The target is the bacterial ATP synthase epsilon chain.

Target sequence: MAEAKKTIHLELITPSEIAIHRDVYSIIAPGIDGYLGILPGHTNLITSLKPGKLILKFGEEEKVLRIGSGYLEVTPAQVILLTEFVKVSEEEREEMEKWAIEYEPHE

Starting nanobody, numbered sequentially along its chain: QVQLVESGGGLVQPGGSLRLSCAASGFTISDYVMTWVRQAPGKGPEWIADISRSGSPIRDDSTKGRFTISRDNAKNTLYLQMTSLKPEDTALYYCTAVGWGPGYTGSGDEYRGPGTQVTVSS

This is the structural model for those sequences.
Amino acid sequence: MAEAKKTIHLELITPSEIAIHRDVYSIIAPGIDGYLGILPGHTNLITSLKPGKLILKFGEEEKVLRIGSGYLEVTPAQVILLTEFVKVSEEEREEMEKWAIEYEPHE
Amino acid sequence: QVQLVESGGGLVQPGGSLRLSCAASGFTISDYVMTWVRQAPGKGPEWIADISRSGSPIRDDSTKGRFTISRDNAKNTLYLQMTSLKPEDTALYYCTAVGWGPGYTGSGDEYRGPGTQVTVSS
Repeated sequence: MAEAKKTIHLELITPSEIAIHRDVYSIIAPGIDGYLGILPGHTNLITSLKPGKLILKFGEEEKVLRIGSGYLEVTPAQVILLTEFVKVSEEEREEMEKWAIEYEPHE
Repeated sequence: QVQLVESGGGLVQPGGSLRLSCAASGFTISDYVMTWVRQAPGKGPEWIADISRSGSPIRDDSTKGRFTISRDNAKNTLYLQMTSLKPEDTALYYCTAVGWGPGYTGSGDEYRGPGTQVTVSS
């Protein structure tokens, strides 16, 4: 028997690049009508985002990012987040390059 | 009863300094990402800075170097240290808390205080 899914695959995309491509445990995003919490198995959703903070949990770590306006699509397979920009602190810029992209073999 | 109450605002001359406080009751800020926001009359809200649970800040470029966000979890209080104040910093300053409360609820919590007025005379 397969275990229940424990993660969500996140694709965060800006006009110039895919800025995040990885599995996370949870997502908190600044929806137009208030902050949204996305957990594995969340129902399908499409909503607009306002500028605000994006909070991602993976492992014991939590990353806080500031994002611009955009939209969010939740499907059973993945979460797609489009935004105008992503901002991190100077201290975290190098770390973001290491943790933001999670390579998987092509099949 | 969940409450955030800001204080420390007031009238200050250009070039002056202020330290704002945001005291929380009814919940523990250690579980939340805390944020300072300001809103000038007739304008939309403007984010100033966020601070993670571990104390890592993200600051807006326009106030970077002049404003410093910090938290004291033992006092359940968030701070904003402002220096080199300018007339364009005149606004209502308020704090927000976003996160998951004790236990995993499936929805994010968001709390907001009523704000404290900062007026920088021209």

Every structure here is computed, and every verdict on binding is a prediction drawn from a modeled interface, not a measurement.

## Variant 1: V33D+G108N+E110M

By the model's reckoning, V33D+G108N+E110M is a far weaker binder than the starting design, which remains the baseline. In that design, binder V33 in CDR1 rests against target K53, I55 and V64, while in CDR3, G108 grazes target G37 and E110 lies against target Y35. The variant has no reliable docked structure. Putting a carboxylate beside two aliphatic side chains is plausibly costly, but the three changes cannot be judged separately here.

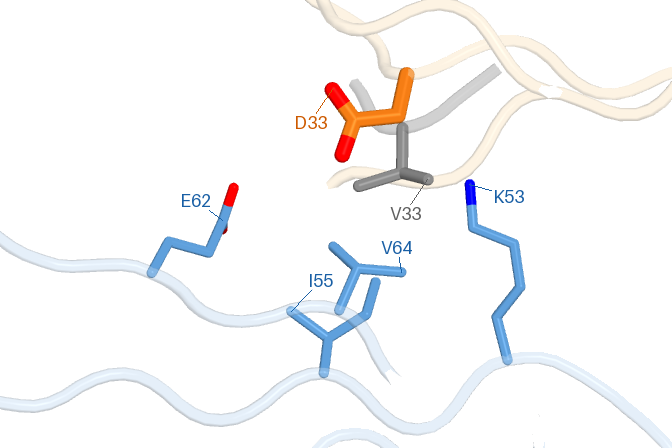
V33D near target K53, I55, E62 and V64, with the old side chain gray, the new one orange and target residues blue. In every panel, a dashed line is a polar contact in that particular model; the discussion ignores those that don't recur across predictions.

## Variant 2: S52L+S107G+G108A

It seems from the modeling that S52L+S107G+G108A favors binding, and this variant becomes the baseline. Binder L52 in CDR2 packs against target V64, which serine only brushed. The new methyl group of A108 meets target I28, Y35 and L36, position 107 stays in marginal contact with target G37, and binder W100 adds a contact with target I38. Extra nonpolar packing may explain the gain, though this comparison credits no single change.

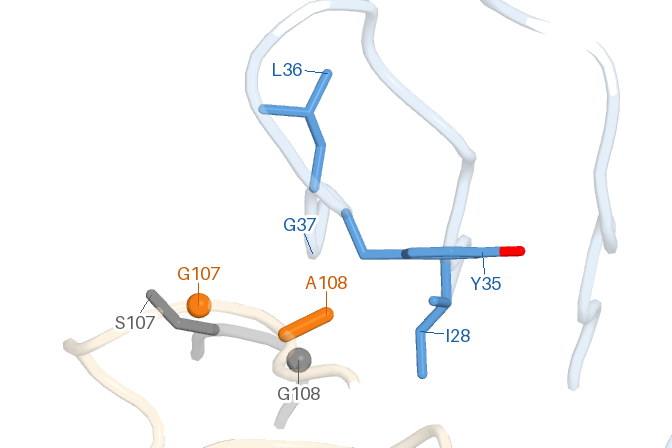
G108A and S107G beside target I28, Y35, L36 and G37.

## Variant 3: G107I

The predicted binding outlook for G107I is negative, so glycine stays. The isoleucine only skims target Y35 and G37. Binder G106 gains a backbone hydrogen bond to target G37, but binder A108 loses target I28 and L36, and binder V98 loses target K53. A branched side chain here appears to shift CDR3 out of its seat while supplying little packing of its own.

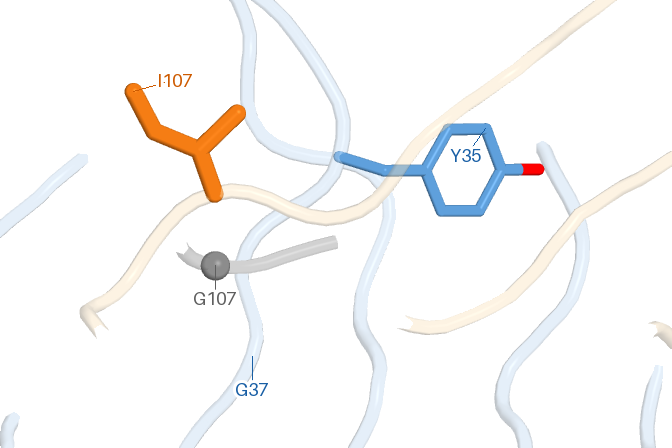
G107I with target Y35 and G37.

## Variant 4: T35R+D50N+G107R

The model rates T35R+D50N+G107R a much weaker binder than the baseline, and it is set aside. In the baseline, binder T35 hydrogen-bonds to target K53, D50 forms a salt bridge with target R66, and G107 lightly touches target G37. The variant cannot be placed with confidence. Removing an acid and adding two arginines probably suits this lysine and arginine poorly, and the added bulk may also matter.

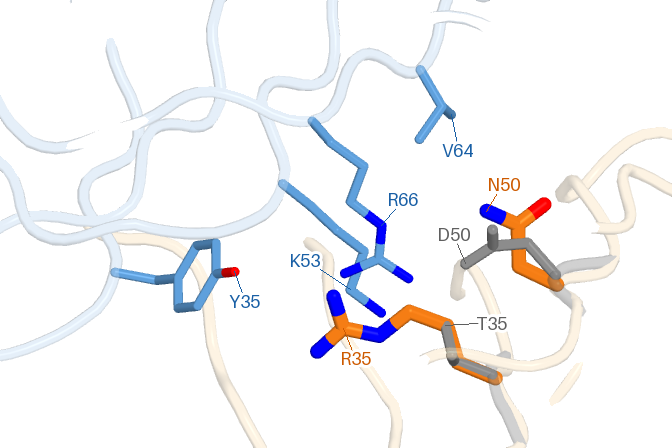
T35R and D50N laid onto the baseline pose, with target Y35, K53, V64 and R66.

## Variant 5: L52S

Placed in the baseline, L52S is predicted to favor binding, and the serine is carried forward. Leucine's packing against target V64 gives way to slight contact with E62 and V64. Elsewhere, binder V33, W47 and I58 gain target K53, K87 and V88, respectively, while I58 loses target E92 and A108 loses target L36. The smaller residue may let its neighbors settle better. The result also suggests that the benefit in variant 2 comes from the CDR3 pair.

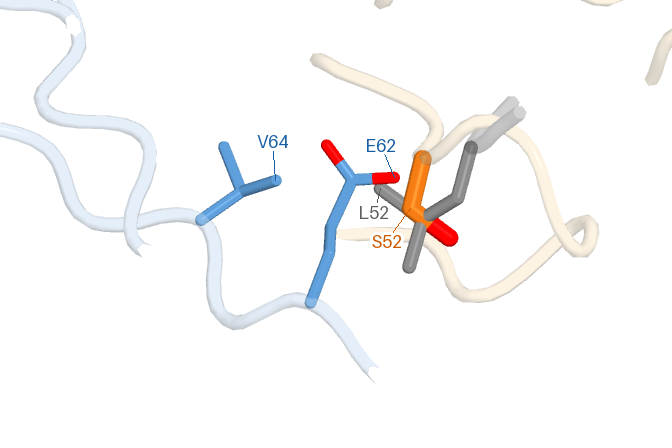
L52S next to target E62 and V64.

## Variant 6: A108S

For A108S, the computed outlook is negative, and alanine is retained. Binder A108 nestles against target I28 and Y35, whereas serine hardly reaches Y35. The hydrogen bond from binder T96 to target K53 also disappears. A hydroxyl group is costly to strip of water unless it finds a partner, so this patch likely prefers a plain methyl group.

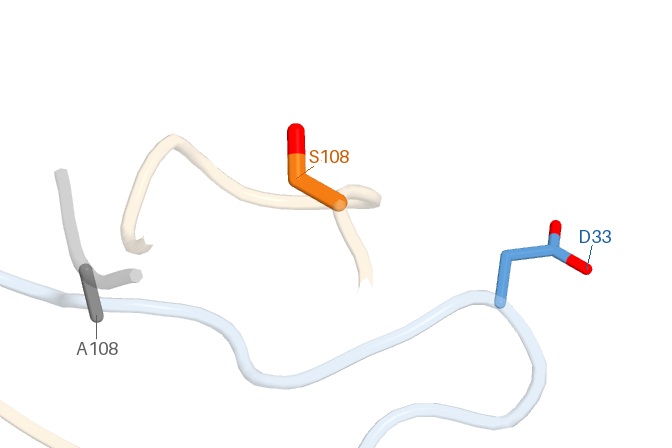
A108S near target D33, with the old binder laid onto the new pose.

## Variant 7: D50T+S56G+G99A

As modeled, D50T+S56G+G99A binds far more weakly than the baseline and is not kept. Binder D50 normally lies against target K53 and pairs with R66, while S56 and G99 make only glancing contact with target E92 and I28, respectively. No dependable pose emerges for the variant. The missing carboxylate is an obvious suspect, but adding or removing glycine can also reshape a loop.

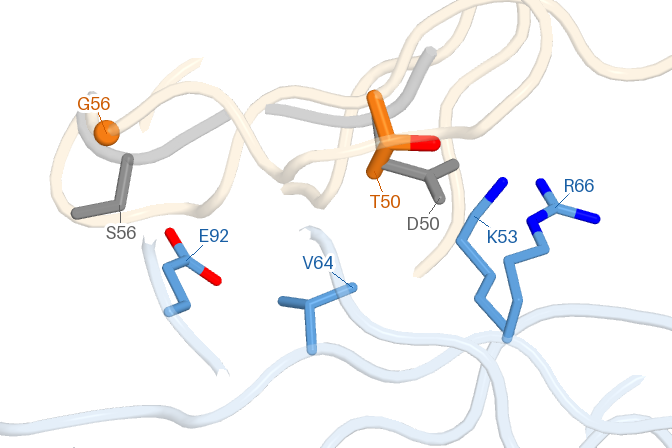
D50T and S56G superposed on the baseline pose, with target K53, V64, R66 and E92.

## Variant 8: W100R+T105F+A108G

The calculations suggest that W100R+T105F+A108G is strongly unfavorable to binding, so the baseline holds. The indole of binder W100 spreads over target S26, I28, G37, I38 and L39, and A108 covers target I28 and Y35. Binder T105 has no lasting partner. The variant's placement is uncertain, but arginine and glycine would both take nonpolar surface away from the same hydrophobic region, which may account for the loss.

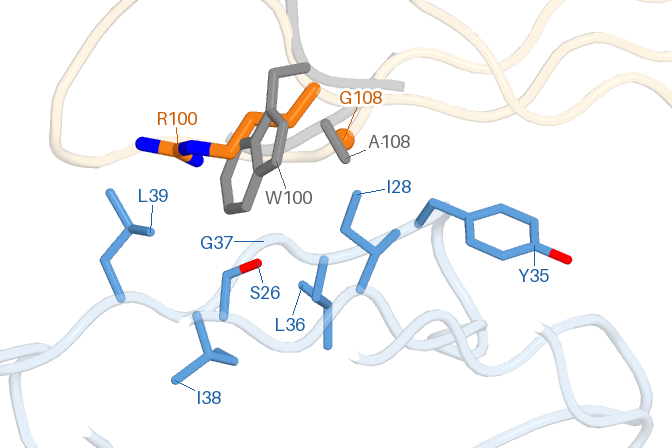
W100R and A108G with target S26, I28 and the stretch from Y35 to L39.

## Variant 9: D50N+W100Y+G106A

The modeled outlook for D50N+W100Y+G106A is sharply negative, and none of these changes is adopted. Asparagine lacks the charge that pairs binder D50 with target R66. Tyrosine offers a smaller ring to the target surface around I28 and L39, and alanine restricts the backbone where binder G106 brushes target G37. With no trustworthy structure for the variant, any of these could be responsible.

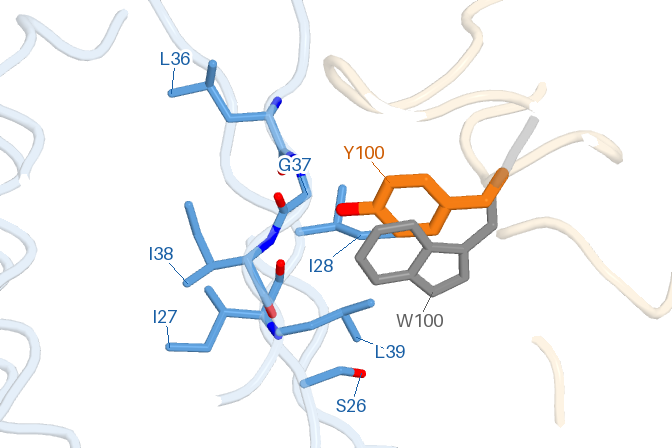
W100Y laid onto the baseline pose, with target S26 to I28 and L36 to L39.

## Variant 10: V33E

By the model's estimate, V33E is a far weaker binder than the baseline, so valine stays. The glutamate still touches target I55 and V64, but it loses K53 and brings its charge close to target E62. Binder W47 shifts from target K87 to G52 and K53, I58 loses target V88, and D60 gains a salt bridge to target R66. Charge repulsion and partial burial of an acid probably outweigh that new bridge.

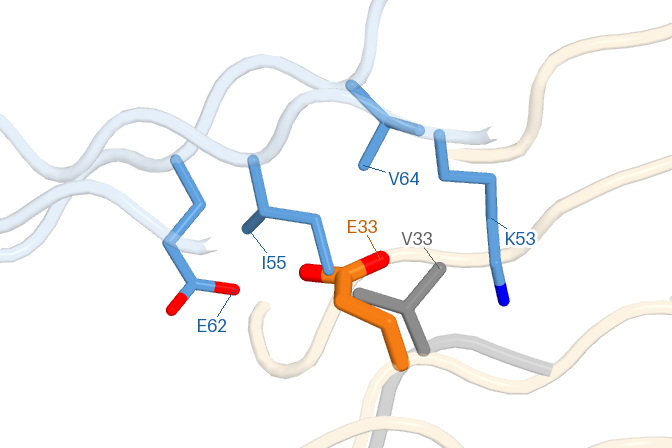
V33E among target K53, I55, E62 and V64.

## Variant 11: R53P+P57I+I58F

It appears from the prediction that R53P+P57I+I58F is favorable to binding, and all three changes enter the baseline. Binder P53 still packs against target E62, giving up arginine's salt bridge but also its closeness to the like charge of target K57. Binder S52 and S54 now hydrogen-bond to E62, with S54 using both backbone and side chain.

Binder F58 lies against target K63, V64 and E92, where isoleucine met V64, L65 and K87 through S89. Position 57 makes no steady contact before or after, and binder V33 loses target K53. The new hydrogen bonds and the aromatic packing are both plausible sources of the gain.

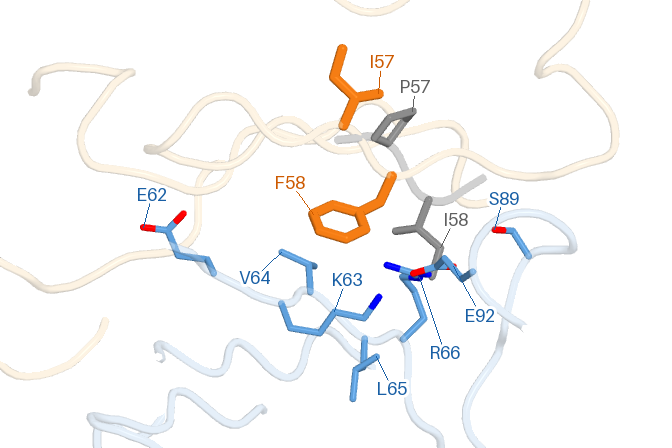
I58F and P57I with target E62 to R66, S89 and E92.

## Variant 12: P53R

P53R has a negative predicted outlook, and proline is kept. Arginine restores the salt bridge to target E62 and adds a backbone hydrogen bond to it, yet the bonds from binder S52 and S54 to that residue vanish. This reversal isolates position 53. Proline probably holds CDR2 in a shape that presents both serines to the carboxylate, an arrangement that seems worth more than an ion pair on a flexible side chain.

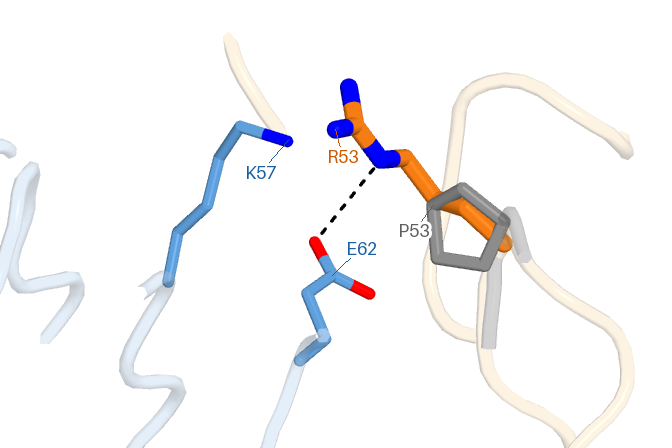
P53R beside target K57 and E62.

## Variant 13: R59L

The model reckons R59L about as good a binder as the baseline, which keeps its arginine. Binder R59 forms a salt bridge with target E91, whereas leucine finds no regular partner. Binder F58 loses target K63 and V64, and D61 loses target S89. In return, T35 packs against target K53, and W47 against target P51 and G52. Either the bridge contributes little or the rearranged packing offsets its loss.

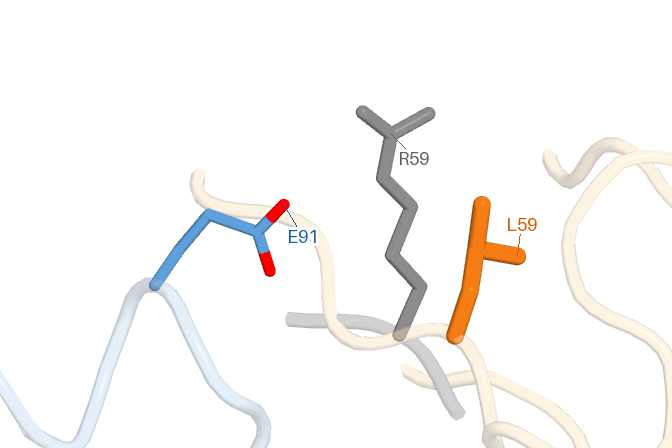
R59L with target E91.

## Variant 14: G99D

Introduced into the baseline, G99D is computed to be highly unfavorable to binding and is dropped. Glycine and aspartate alike scarcely touch target I28. Farther away, binder F58 trades target K63 and V64 for R66, and W47 gains target P51 and G52. These contacts do not explain so large a loss. CDR3 may need glycine's backbone freedom next to W100, or may not tolerate a charge there.

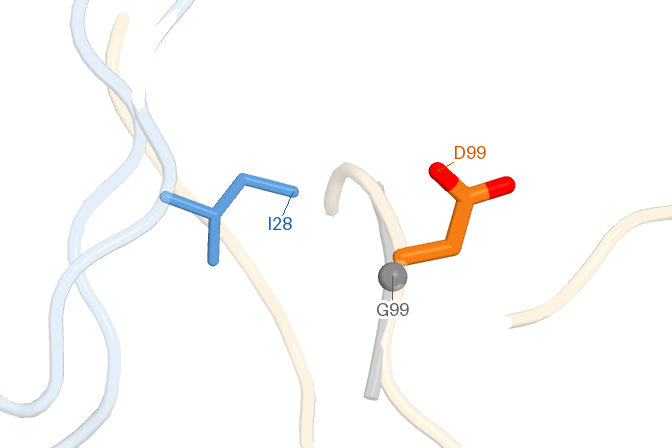
G99D near target I28.

## Variant 15: S54K+T96Y+A108F

The computed outlook for S54K+T96Y+A108F is strongly negative, leaving the baseline in place. Each change enlarges a small binder residue with a defined role: S54 hydrogen-bonds to target E62, T96 does so to target K53, and A108 fits against target I28, Y35 and L36. The variant settles into no convincing complex. Crowding is a reasonable explanation, though it cannot be assigned to one site.

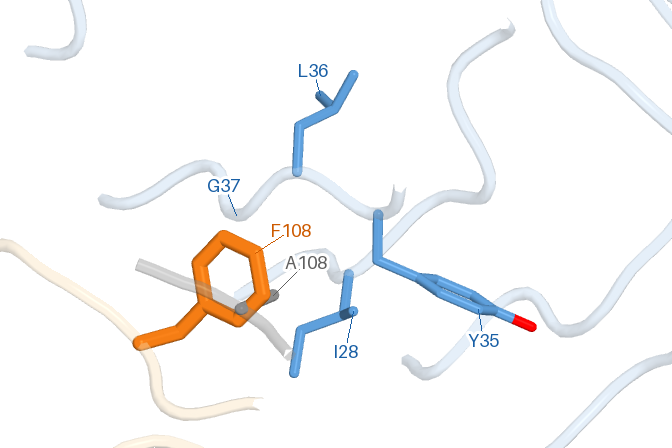
A108F with target I28, Y35, L36 and G37.

## Variant 16: E110M

According to the model, E110M is a much weaker binder than the baseline, so glutamate remains. Binder E110 simply leans on target Y35, something methionine might also be expected to do, yet the variant cannot be docked reliably. That contact alone does not account for the result, and the carboxylate may help organize CDR3. The same change could have contributed to the loss in variant 1.

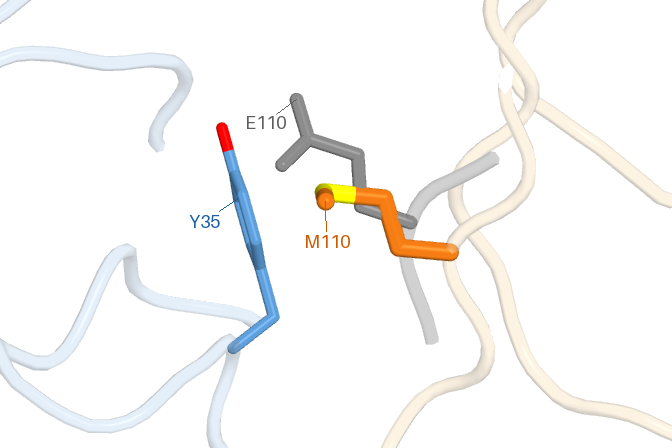
E110M beside target Y35.

## Variant 17: T96Y+G99V+E110Y

It seems from the model that T96Y+G99V+E110Y is very unfavorable to binding, and the baseline stands. The changes replace binder T96, which hydrogen-bonds to target K53, G99, which grazes target I28, and E110, which rests on target Y35. The new contacts cannot be established. The loss agrees with the sensitivity of positions 99 and 110 to single changes, but leaves the share of T96Y unknown.

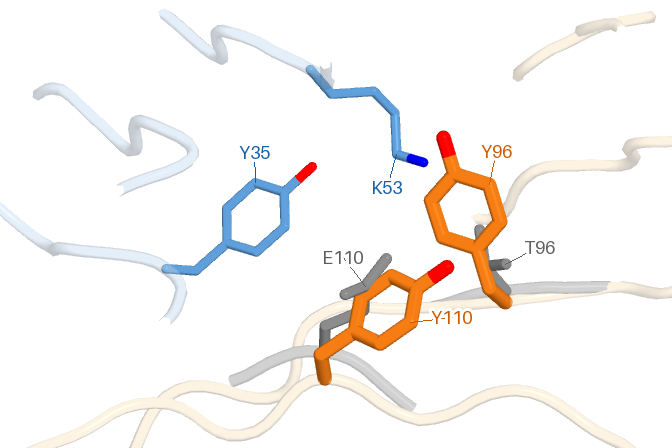
T96Y and E110Y superposed on the baseline pose, with target Y35 and K53.

## What the predictions favor

The best design overall is variant 11, predicted to bind far better than the start and modeled with a confident interface. It carries R53P+P57I+I58F+S107G+G108A.

Final sequence: QVQLVESGGGLVQPGGSLRLSCAASGFTISDYVMTWVRQAPGKGPEWIADISPSGSIFRDDSTKGRFTISRDNAKNTLYLQMTSLKPEDTALYYCTAVGWGPGYTGGADEYRGPGTQVTVSS

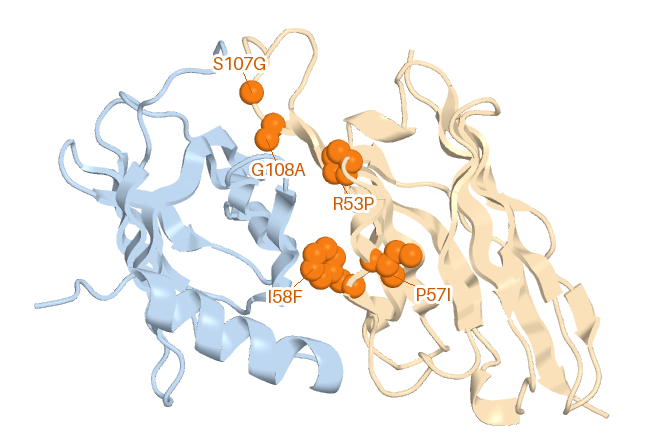
The whole final complex, with the target pale blue, the binder pale orange and side chains that differ from the start as orange spheres.

Over the target's I28 and Y35 to L39, the predictions favor a broad aromatic residue at binder position 100 and a small nonpolar one at 108, with glycine at 99 and 107 and glutamate at 110. Target I55 takes aliphatic packing from binder V33 and V98. Target K53 is met by the small hydroxyl-bearing T35 and T96, and target R66 by the acid D50, although these binder residues, like W100, are changed only in combination.

At target E62, the favored arrangement is binder P53 flanked by the hydrogen-bonding S52 and S54, with F58 packing nearby on target K63, V64 and E92. Binder position 59 tolerates leucine in place of its salt-bridging arginine.

The predictions argue against an acid at binder position 33 or 99, bulk at 52 or 107, arginine at 53, serine at 108 and methionine at 110.